The target is a DUF732 domain-containing protein from the Mycobacteriaceae, and the binder is a 124-residue nanobody.

Target sequence: MTRVFATLALLIGAAITTAPTADADQDSYLKRIEPKMAFLTRTQILTEGQKVCQLIRSGHSSSDAIPMVVEDLNMSVPSAVDLIIAAVVELGC

Starting nanobody: QVQLVESGGGLVQAGGSLRLSCAASGFTISPFRMAWFRRAPGKEREFVAAIYWVGGRAFYTDSVKGRFTISRDHAKNTVSLQMNSLRPEDTAVYYCAATTRPSTRHIPESFDYWGQGTRVTVSA

This is the structural model for those sequences.
Amino acid sequence: MTRVFATLALLIGAAITTAPTADADQDSYLKRIEPKMAFLTRTQILTEGQKVCQLIRSGHSSSDAIPMVVEDLNMSVPSAVDLIIAAVVELGC
Amino acid sequence: QVQLVESGGGLVQAGGSLRLSCAASGFTISPFRMAWFRRAPGKEREFVAAIYWVGGRAFYTDSVKGRFTISRDHAKNTVSLQMNSLRPEDTAVYYCAATTRPSTRHIPESFDYWGQGTRVTVSA
Repeated sequence: MTRVFATLALLIGAAITTAPTADADQDSYLKRIEPKMAFLTRTQILTEGQKVCQLIRSGHSSSDAIPMVVEDLNMSVPSAVDLIIAAVVELGC
Repeated sequence: QVQLVESGGGLVQAGGSLRLSCAASGFTISPFRMAWFRRAPGKEREFVAAIYWVGGRAFYTDSVKGRFTISRDHAKNTVSLQMNSLRPEDTAVYYCAATTRPSTRHIPESFDYWGQGTRVTVSA
């Protein structure tokens, strides 16, 4: 039973989780937020989204990320909120 | 039960180097920022350096830029201050500080947790 579920999850997950889910999450995140952030590089946008997720996974609320994003990317609070929402929704944090 | 314990202070000649370390324990959520402050005799605590725990972006007071480097190590739960090109005016008790609140101001009131300090003496 556990072998079948682990194998089935890994088989479905191996077909699904070997690459496409992580890349698809990053692609959907970038597609959502890049048009709003023309003054930033793709690397800046992606790195900051990953920091937002790391902060949340460490026990902080998503709103705790606002001053970090504002300071890191020198952006307005509304723009930081847009980035944080995109990270939570698309990166799955 | 948060504890911050500094180490690495001592006596050093001007131009020399020291590395301070701060071991953190007891956090239930990670710090937002960690910092070093210092207090010279007869003076108030002043900001030296801070670092975002996540992401590692660092900030320094002007008088130490280029000479001091703050860093953190997630695996060891430590923050460190590498102090190079030390001057007699760097003589102070150095305090490790931490906050879990999303504050970005570099003042003592922004930090909830404090170590007992480690003395650094820089001789001429």

Residues are numbered sequentially along each chain, not by an antibody scheme. The site on the target is mostly helical, with His60 in a loop. It combines nonpolar residues, including Leu55, Pro67 and Met68, with the basic Lys51 and the acidic Asp64, Glu71 and Asp72.

Every structure and binding outcome here is computed, not measured. Each mutant is made from, and compared with, the best design so far, called the template.

## Mutant 1

Tyr52Leu and Gly55Asn are introduced in CDR2; predicted binding is greatly diminished. Binder Tyr52 lies against target Met68 and Glu71 and hydrogen-bonds to the latter, while binder Gly55 only grazes target Lys51. Leucine cannot make that hydrogen bond, but the mutant has no reliable pose, and neither swap can be blamed alone.

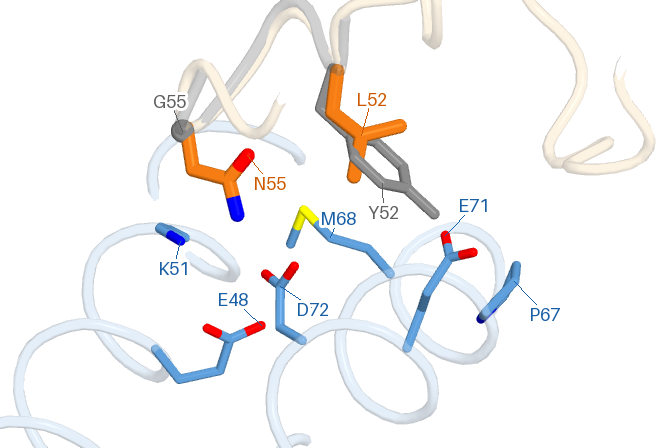
Tyr52Leu and Gly55Asn laid onto the template's pose, with old side chains gray, new ones orange, and target residues, including Lys51, Met68 and Glu71, blue. Here and below, any dashes link polar atoms that lie close in one sampled model; the discussion ignores those that don't recur across predictions.

## Mutant 2

Set against the template, the Ile29Met, Val54Ile and Phe59Val mutant is predicted to bind more weakly. The original residues all provide packing: Ile29 against target Gly59, Val54 against target Lys51 and Leu55, and Phe59 against target Glu71. The replacements remain hydrophobic, so shape may be at fault, although their placement is too uncertain to tell.

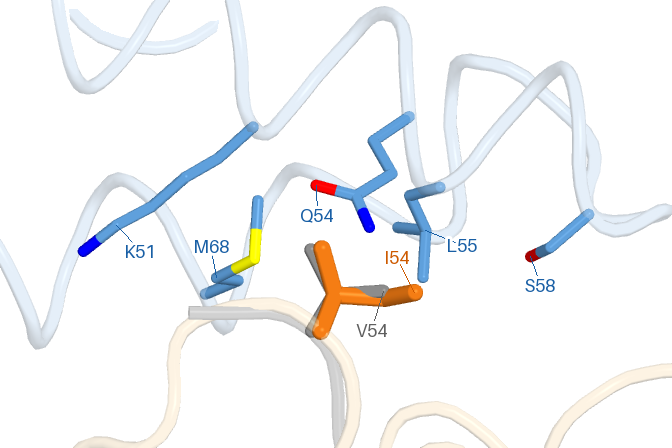
Val54Ile beside target Lys51, Gln54, Leu55 and Ser58.

## Mutant 3

With Phe32Lys, the modelled binder underperforms the template by a wide margin. Phe32, in CDR1, rests on target Leu55 and Pro67, whereas the lysine mutant finds no convincing position. Trading a ring for a charge on this nonpolar patch probably sacrifices packing and adds a desolvation cost.

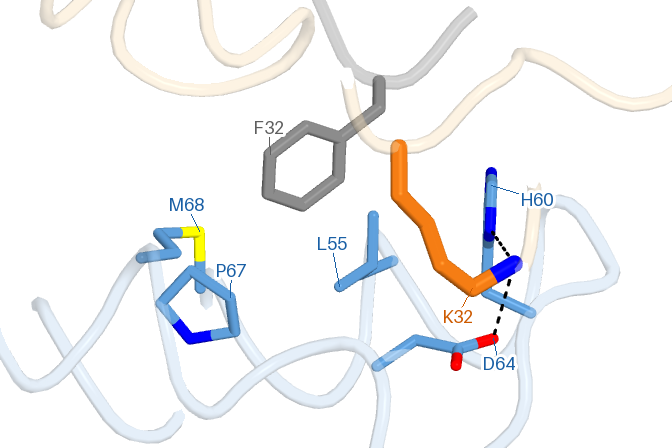
Phe32Lys with target Leu55, Asp64 and Pro67.

## Mutant 4

In predicted binding, the combination of Tyr52Leu, Arg57Tyr and Pro102Gly is a large step backward. In the template, binder Arg57 forms a salt bridge with target Asp72 and a hydrogen bond to the Glu71 backbone, while binder Pro102 sits against target Asp64 and Pro67. The mutant cannot be placed reliably. Loss of the Tyr52 hydroxyl, the positive charge or proline's rigidity could each contribute.

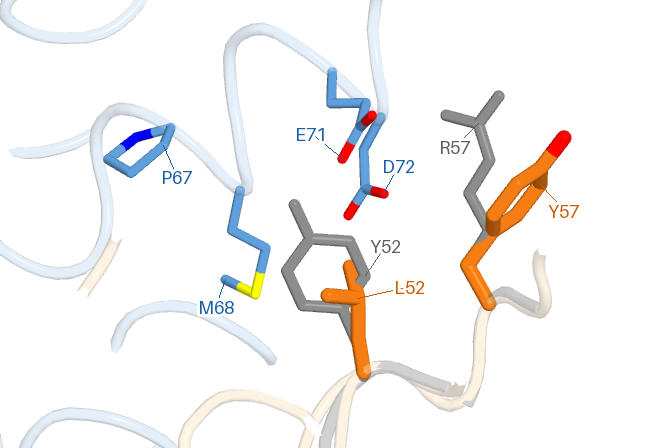
Arg57Tyr and Tyr52Leu overlaid on the template's pose near target Met68, Glu71 and Asp72.

## Mutant 5

Together, Val54Ile and Arg57Ser are predicted to weaken binding. Ile54 keeps target Leu55 but exchanges Lys51 for Gln54 and Ser58. Ser57 replaces the arginine's contacts with hydrogen bonds to target Lys51 and Asp72, and binder His106 gains one to target Glu71. In CDR1, however, Ile29 leaves target Gly59 and Ser30 loses its backbone bond to target Ser58, which may outweigh the new contacts.

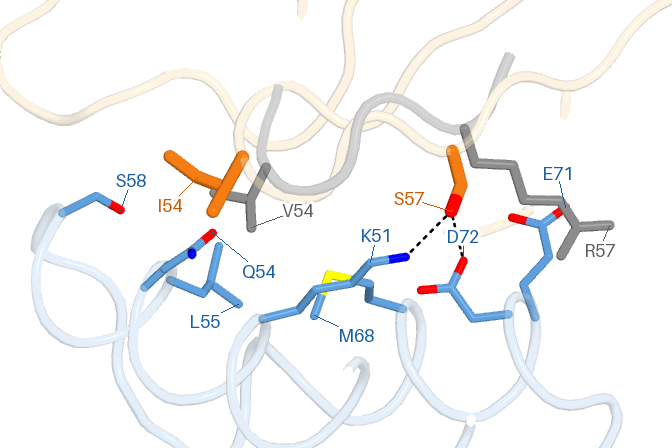
Val54Ile and Arg57Ser among target Lys51, Leu55, Ser58 and Asp72.

## Mutant 6

The computed outcome for Gly55Glu with Arg57Glu is a heavy loss, and no dependable pose emerges. Binder position 57 can no longer form its salt bridge with target Asp72. Although position 55 lies near target Lys51, the added carboxylates plausibly suffer repulsion from the neighboring target acids.

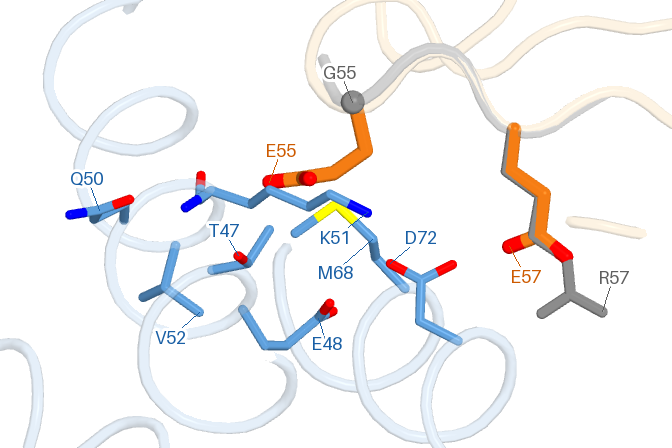
Arg57Glu and Gly55Glu superimposed on the template's pose near target Glu48, Lys51 and Asp72.

## Mutant 7

Arg57Gly, Thr100Glu and Phe111Tyr are combined; predicted binding is diminished. Gly57 merely brushes target Asp72, giving up the arginine's bonds. Binder position 100 remains marginal to target His60, and position 111 has no lasting contact before or after.

Elsewhere, binder His106 gains a hydrogen bond to target Glu71, but binder Thr104 leaves that residue and binder Ser30 loses its backbone bond to target Ser58. The contacts suggest position 57 as the cause without isolating it.

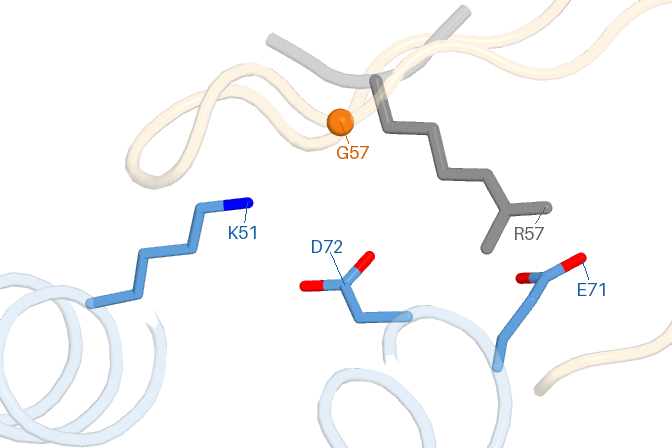
Arg57Gly facing target Lys51, Glu71 and Asp72.

## Mutant 8

Compared with the template, the Ser30Gly and Val54Ile mutant is expected to bind far more weakly. Binder Ser30 ties CDR1 to target Ser58 and His60 through hydrogen bonds. Glycine may loosen that loop while isoleucine alters packing on target Leu55, but there is no trustworthy pose to confirm either idea.

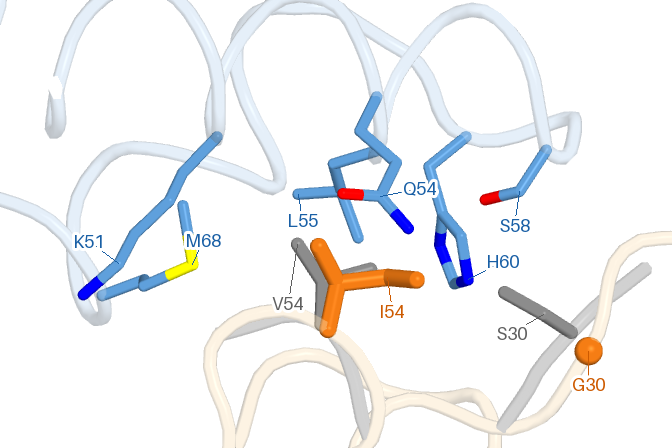
Val54Ile and Ser30Gly laid onto the template's pose beside target Leu55, Ser58 and His60.

## Mutant 9

With Phe32Tyr and Arg57Ser, the modelled binder far outperforms the template. Tyr32 retains target Leu55, trades Pro67 for His60 and Asp64, and hydrogen-bonds to the target backbone at Asp64 and Met68. Tyrosine thus seems to suit a nonpolar surface bordered by accessible backbone groups.

Ser57 again bonds to target Lys51 and Asp72, and binder His106 to target Glu71. Binder Ile29 gains packing on target His60, while binder Ser30 loses its backbone bond to target Ser58. This mutant becomes the template.

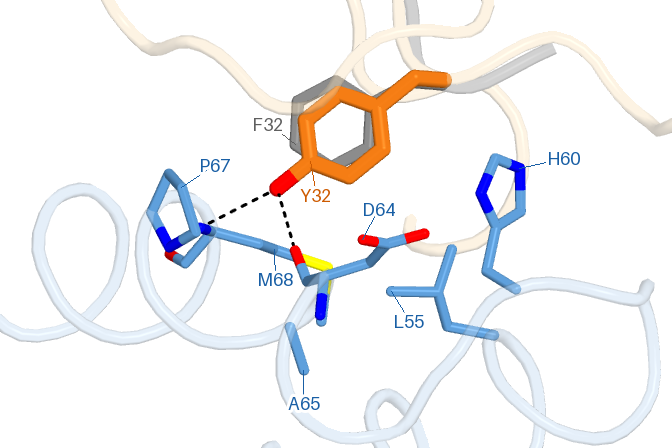
Phe32Tyr among target Leu55, His60, Asp64 and Met68.

## Mutant 10

In terms of predicted binding, Tyr32Phe is a major step backward. Phenylalanine lies against target Leu55, His60, Pro67 and Met68 but makes none of tyrosine's hydrogen bonds to the backbone. Because binder Ser57 stays, this swap isolates the hydroxyl and suggests that it accounts for much of the preceding gain. Tyr32 is kept.

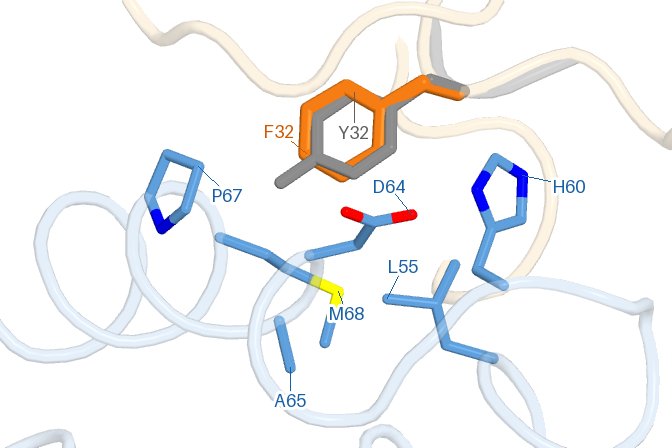
Tyr32Phe among target Leu55, His60, Pro67 and Met68.

## Mutant 11

Thr104Ile is predicted to leave binding about unchanged. This CDR3 position keeps its contact with target Glu71 and shifts from target Pro67 to Val70, apparently exchanging one nonpolar contact for another of similar worth. The template retains threonine.

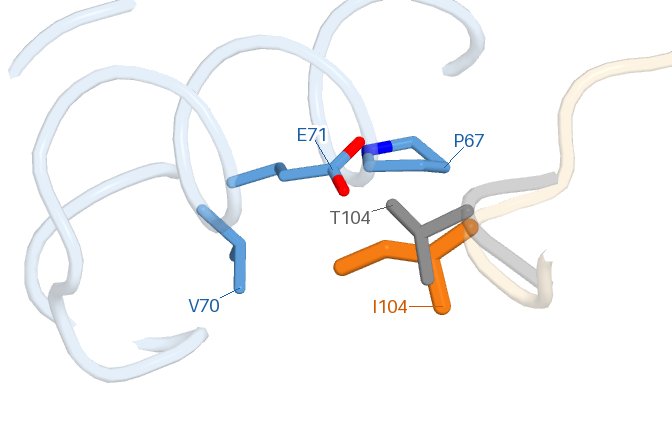
Thr104Ile against target Pro67, Val70 and Glu71.

## Mutant 12

For Ser57Trp, the computed outcome is a large loss. The serine hydroxyl that bonds to target Lys51 and Asp72 is gone, and the mutant settles into no clear pose. A bulky, rigid indole probably fits poorly among these charged residues.

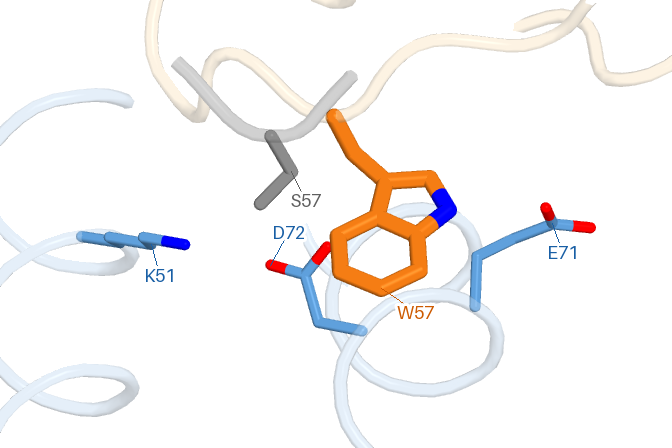
Ser57Trp near target Lys51, Glu71 and Asp72.

## Mutant 13

Ile29Arg, Ser30Ala and Thr104Ile are introduced together; predicted binding is enhanced. Where Ile29 lies against target Gly59 and His60, Arg29 both packs against and hydrogen-bonds to His60 and forms a salt bridge with target Asp64. Ala30 preserves the backbone bond to target His60, and Ile104 again meets target Val70 and Glu71.

Since Thr104Ile alone is neutral, the CDR1 swaps are the likelier source of the gain, though their effects are not separated. All three pass into the template.

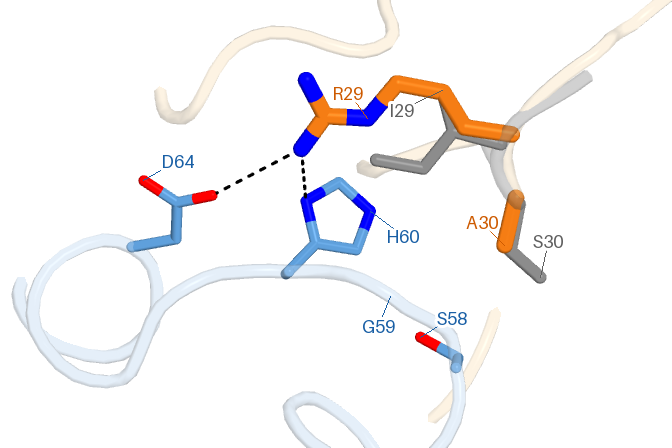
Ile29Arg and Ser30Ala beside target Ser58, Gly59, His60 and Asp64.

## Mutant 14

Against the template, the Arg29Leu, Pro31Gln and Tyr32Glu mutant is predicted to bind much more weakly, and its pose is unresolved. Leucine cannot keep the salt bridge to target Asp64, and glutamate would put a negative charge near that acid in place of the tyrosine ring. Binder Pro31 hardly reaches target His60 but may help shape the loop. Any of these changes could matter.

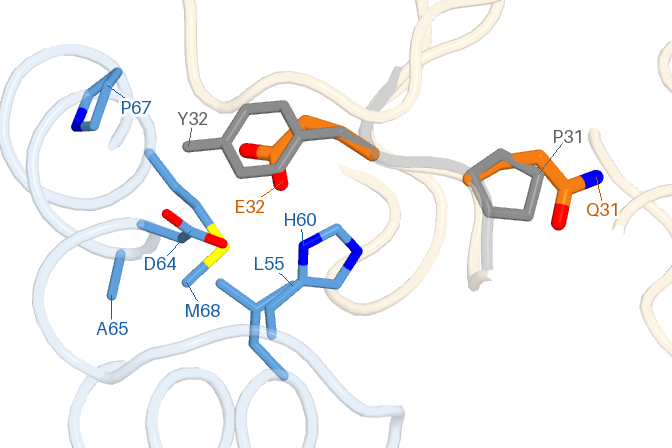
Tyr32Glu and Pro31Gln overlaid on the template's pose near target Leu55, His60 and Asp64.

## Mutant 15

With Ile104Tyr, the modelled binder outperforms the template. Packing moves from target Val70 and Glu71 to Pro67 and Val77, and binder His106 now leans on target Glu71. The longer aromatic side chain appears to span nonpolar surface that neither threonine nor isoleucine covers. Tyr104 is carried forward.

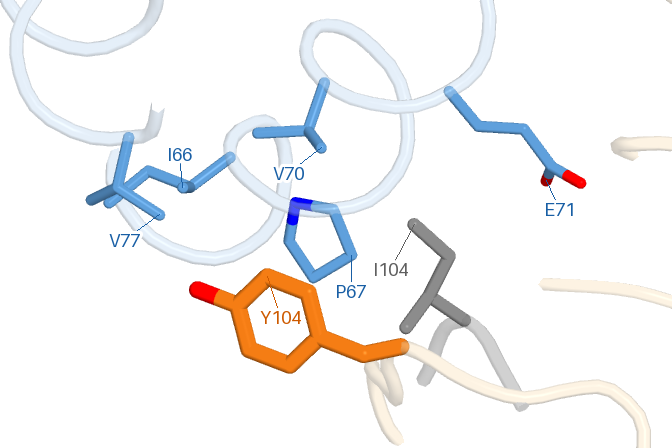
Ile104Tyr with target Pro67, Val70, Glu71 and Val77.

## Mutant 16

In predicted binding, Gly55Pro with Pro102Lys is a severe setback. Binder Gly55 only skims target Lys51 and Gln54, whereas binder Pro102 fits against target Asp64 and Pro67. A new proline may strain CDR2, and lysine may disrupt the CDR3 fit despite the nearby acid. Without a credible pose, both remain conjecture.

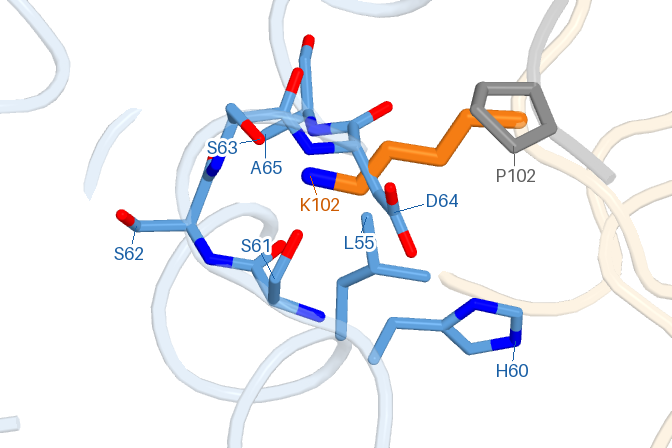
Pro102Lys superimposed on the template's pose near target His60, Ser63 and Asp64.

## Mutant 17

Val54Phe, Ser57Arg and Tyr104Thr are together predicted to weaken binding. Phe54 adds target Ser58 to valine's contacts, Arg57 bonds to the target Glu71 backbone instead of Asp72, and Thr104 keeps target Pro67 but loses Val77.

Binder Pro102 also parts from target Pro67, and binder His106 from target Glu71. New packing by binder Arg29 and Tyr52 apparently fails to offset the thinner CDR3 interface.

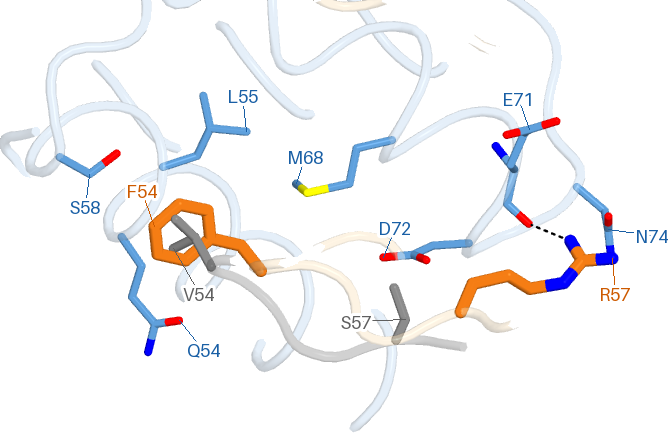
Val54Phe and Ser57Arg among target Leu55, Ser58, Glu71 and Asp72.

## Mutant 18

The computed outcome for Ala30Ser with Tyr52Arg is a large loss. Ser30 regains hydrogen bonds to target Ser58, and binder Arg29 gains packing nearby. Arg52 stays on target Met68 and forms salt bridges with target Glu71 and Asp72, while binder Arg33 also pairs with Glu71.

However, Arg52 sits close to the positive target Lys51, binder Tyr104 loses target Val77, and binder His106 loses target Glu71. Repulsion and lost CDR3 contacts plausibly cost more than the salt bridges return.

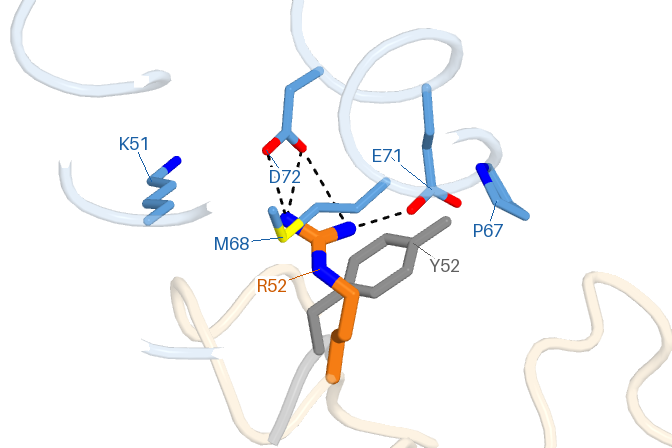
Tyr52Arg beside target Lys51, Met68, Glu71 and Asp72.

## The design and its interface

The best design is mutant 15, which carries Ile29Arg, Ser30Ala, Phe32Tyr, Arg57Ser and Thr104Tyr. It is predicted to bind far better than the starting nanobody, and its interface is modelled with confidence.

Final sequence: QVQLVESGGGLVQAGGSLRLSCAASGFTRAPYRMAWFRRAPGKEREFVAAIYWVGGSAFYTDSVKGRFTISRDHAKNTVSLQMNSLRPEDTAVYYCAATTRPSYRHIPESFDYWGQGTRVTVSA

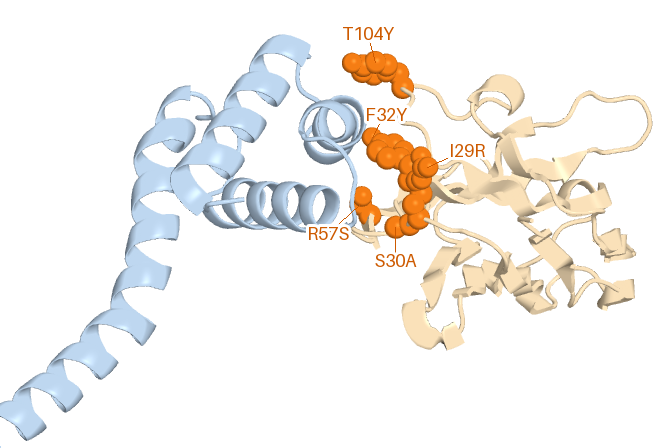
The whole final complex, with the target pale blue, the binder pale orange and side chains that differ from the start as orange spheres.

The predictions most clearly favor tyrosine at binder position 32, with its ring against target Leu55 and His60 and its hydroxyl bonded to the backbone. They also favor tyrosine at 104, reaching target Pro67 and Val77. Alanine suffices at 30, which bonds through its backbone. Arg29 arrives in a favorable combination, but its contacts do not persist in the final model, so its role is less certain.

In CDR2, the favored design keeps Tyr52 on target Met68 and Glu71, compact Val54 on target Gln54 and Leu55, small polar Ser57 bonded to target Asp72, and aromatic Phe59 across target Glu71 and Asp72. In CDR3, Pro102 covers target Asp64 and Pro67, and His106 engages target Glu71.

The predictions disfavor lysine or loss of the hydroxyl at binder position 32, and tryptophan at 57. Less directly, since the swaps come in groups, they disfavor acids at 32, 55 and 57, larger residues at 54, and replacement of Tyr52 or Pro102. Despite the site's acidity, they favor fitted aromatic rings and well-placed hydrogen bonds over simply adding positive charge.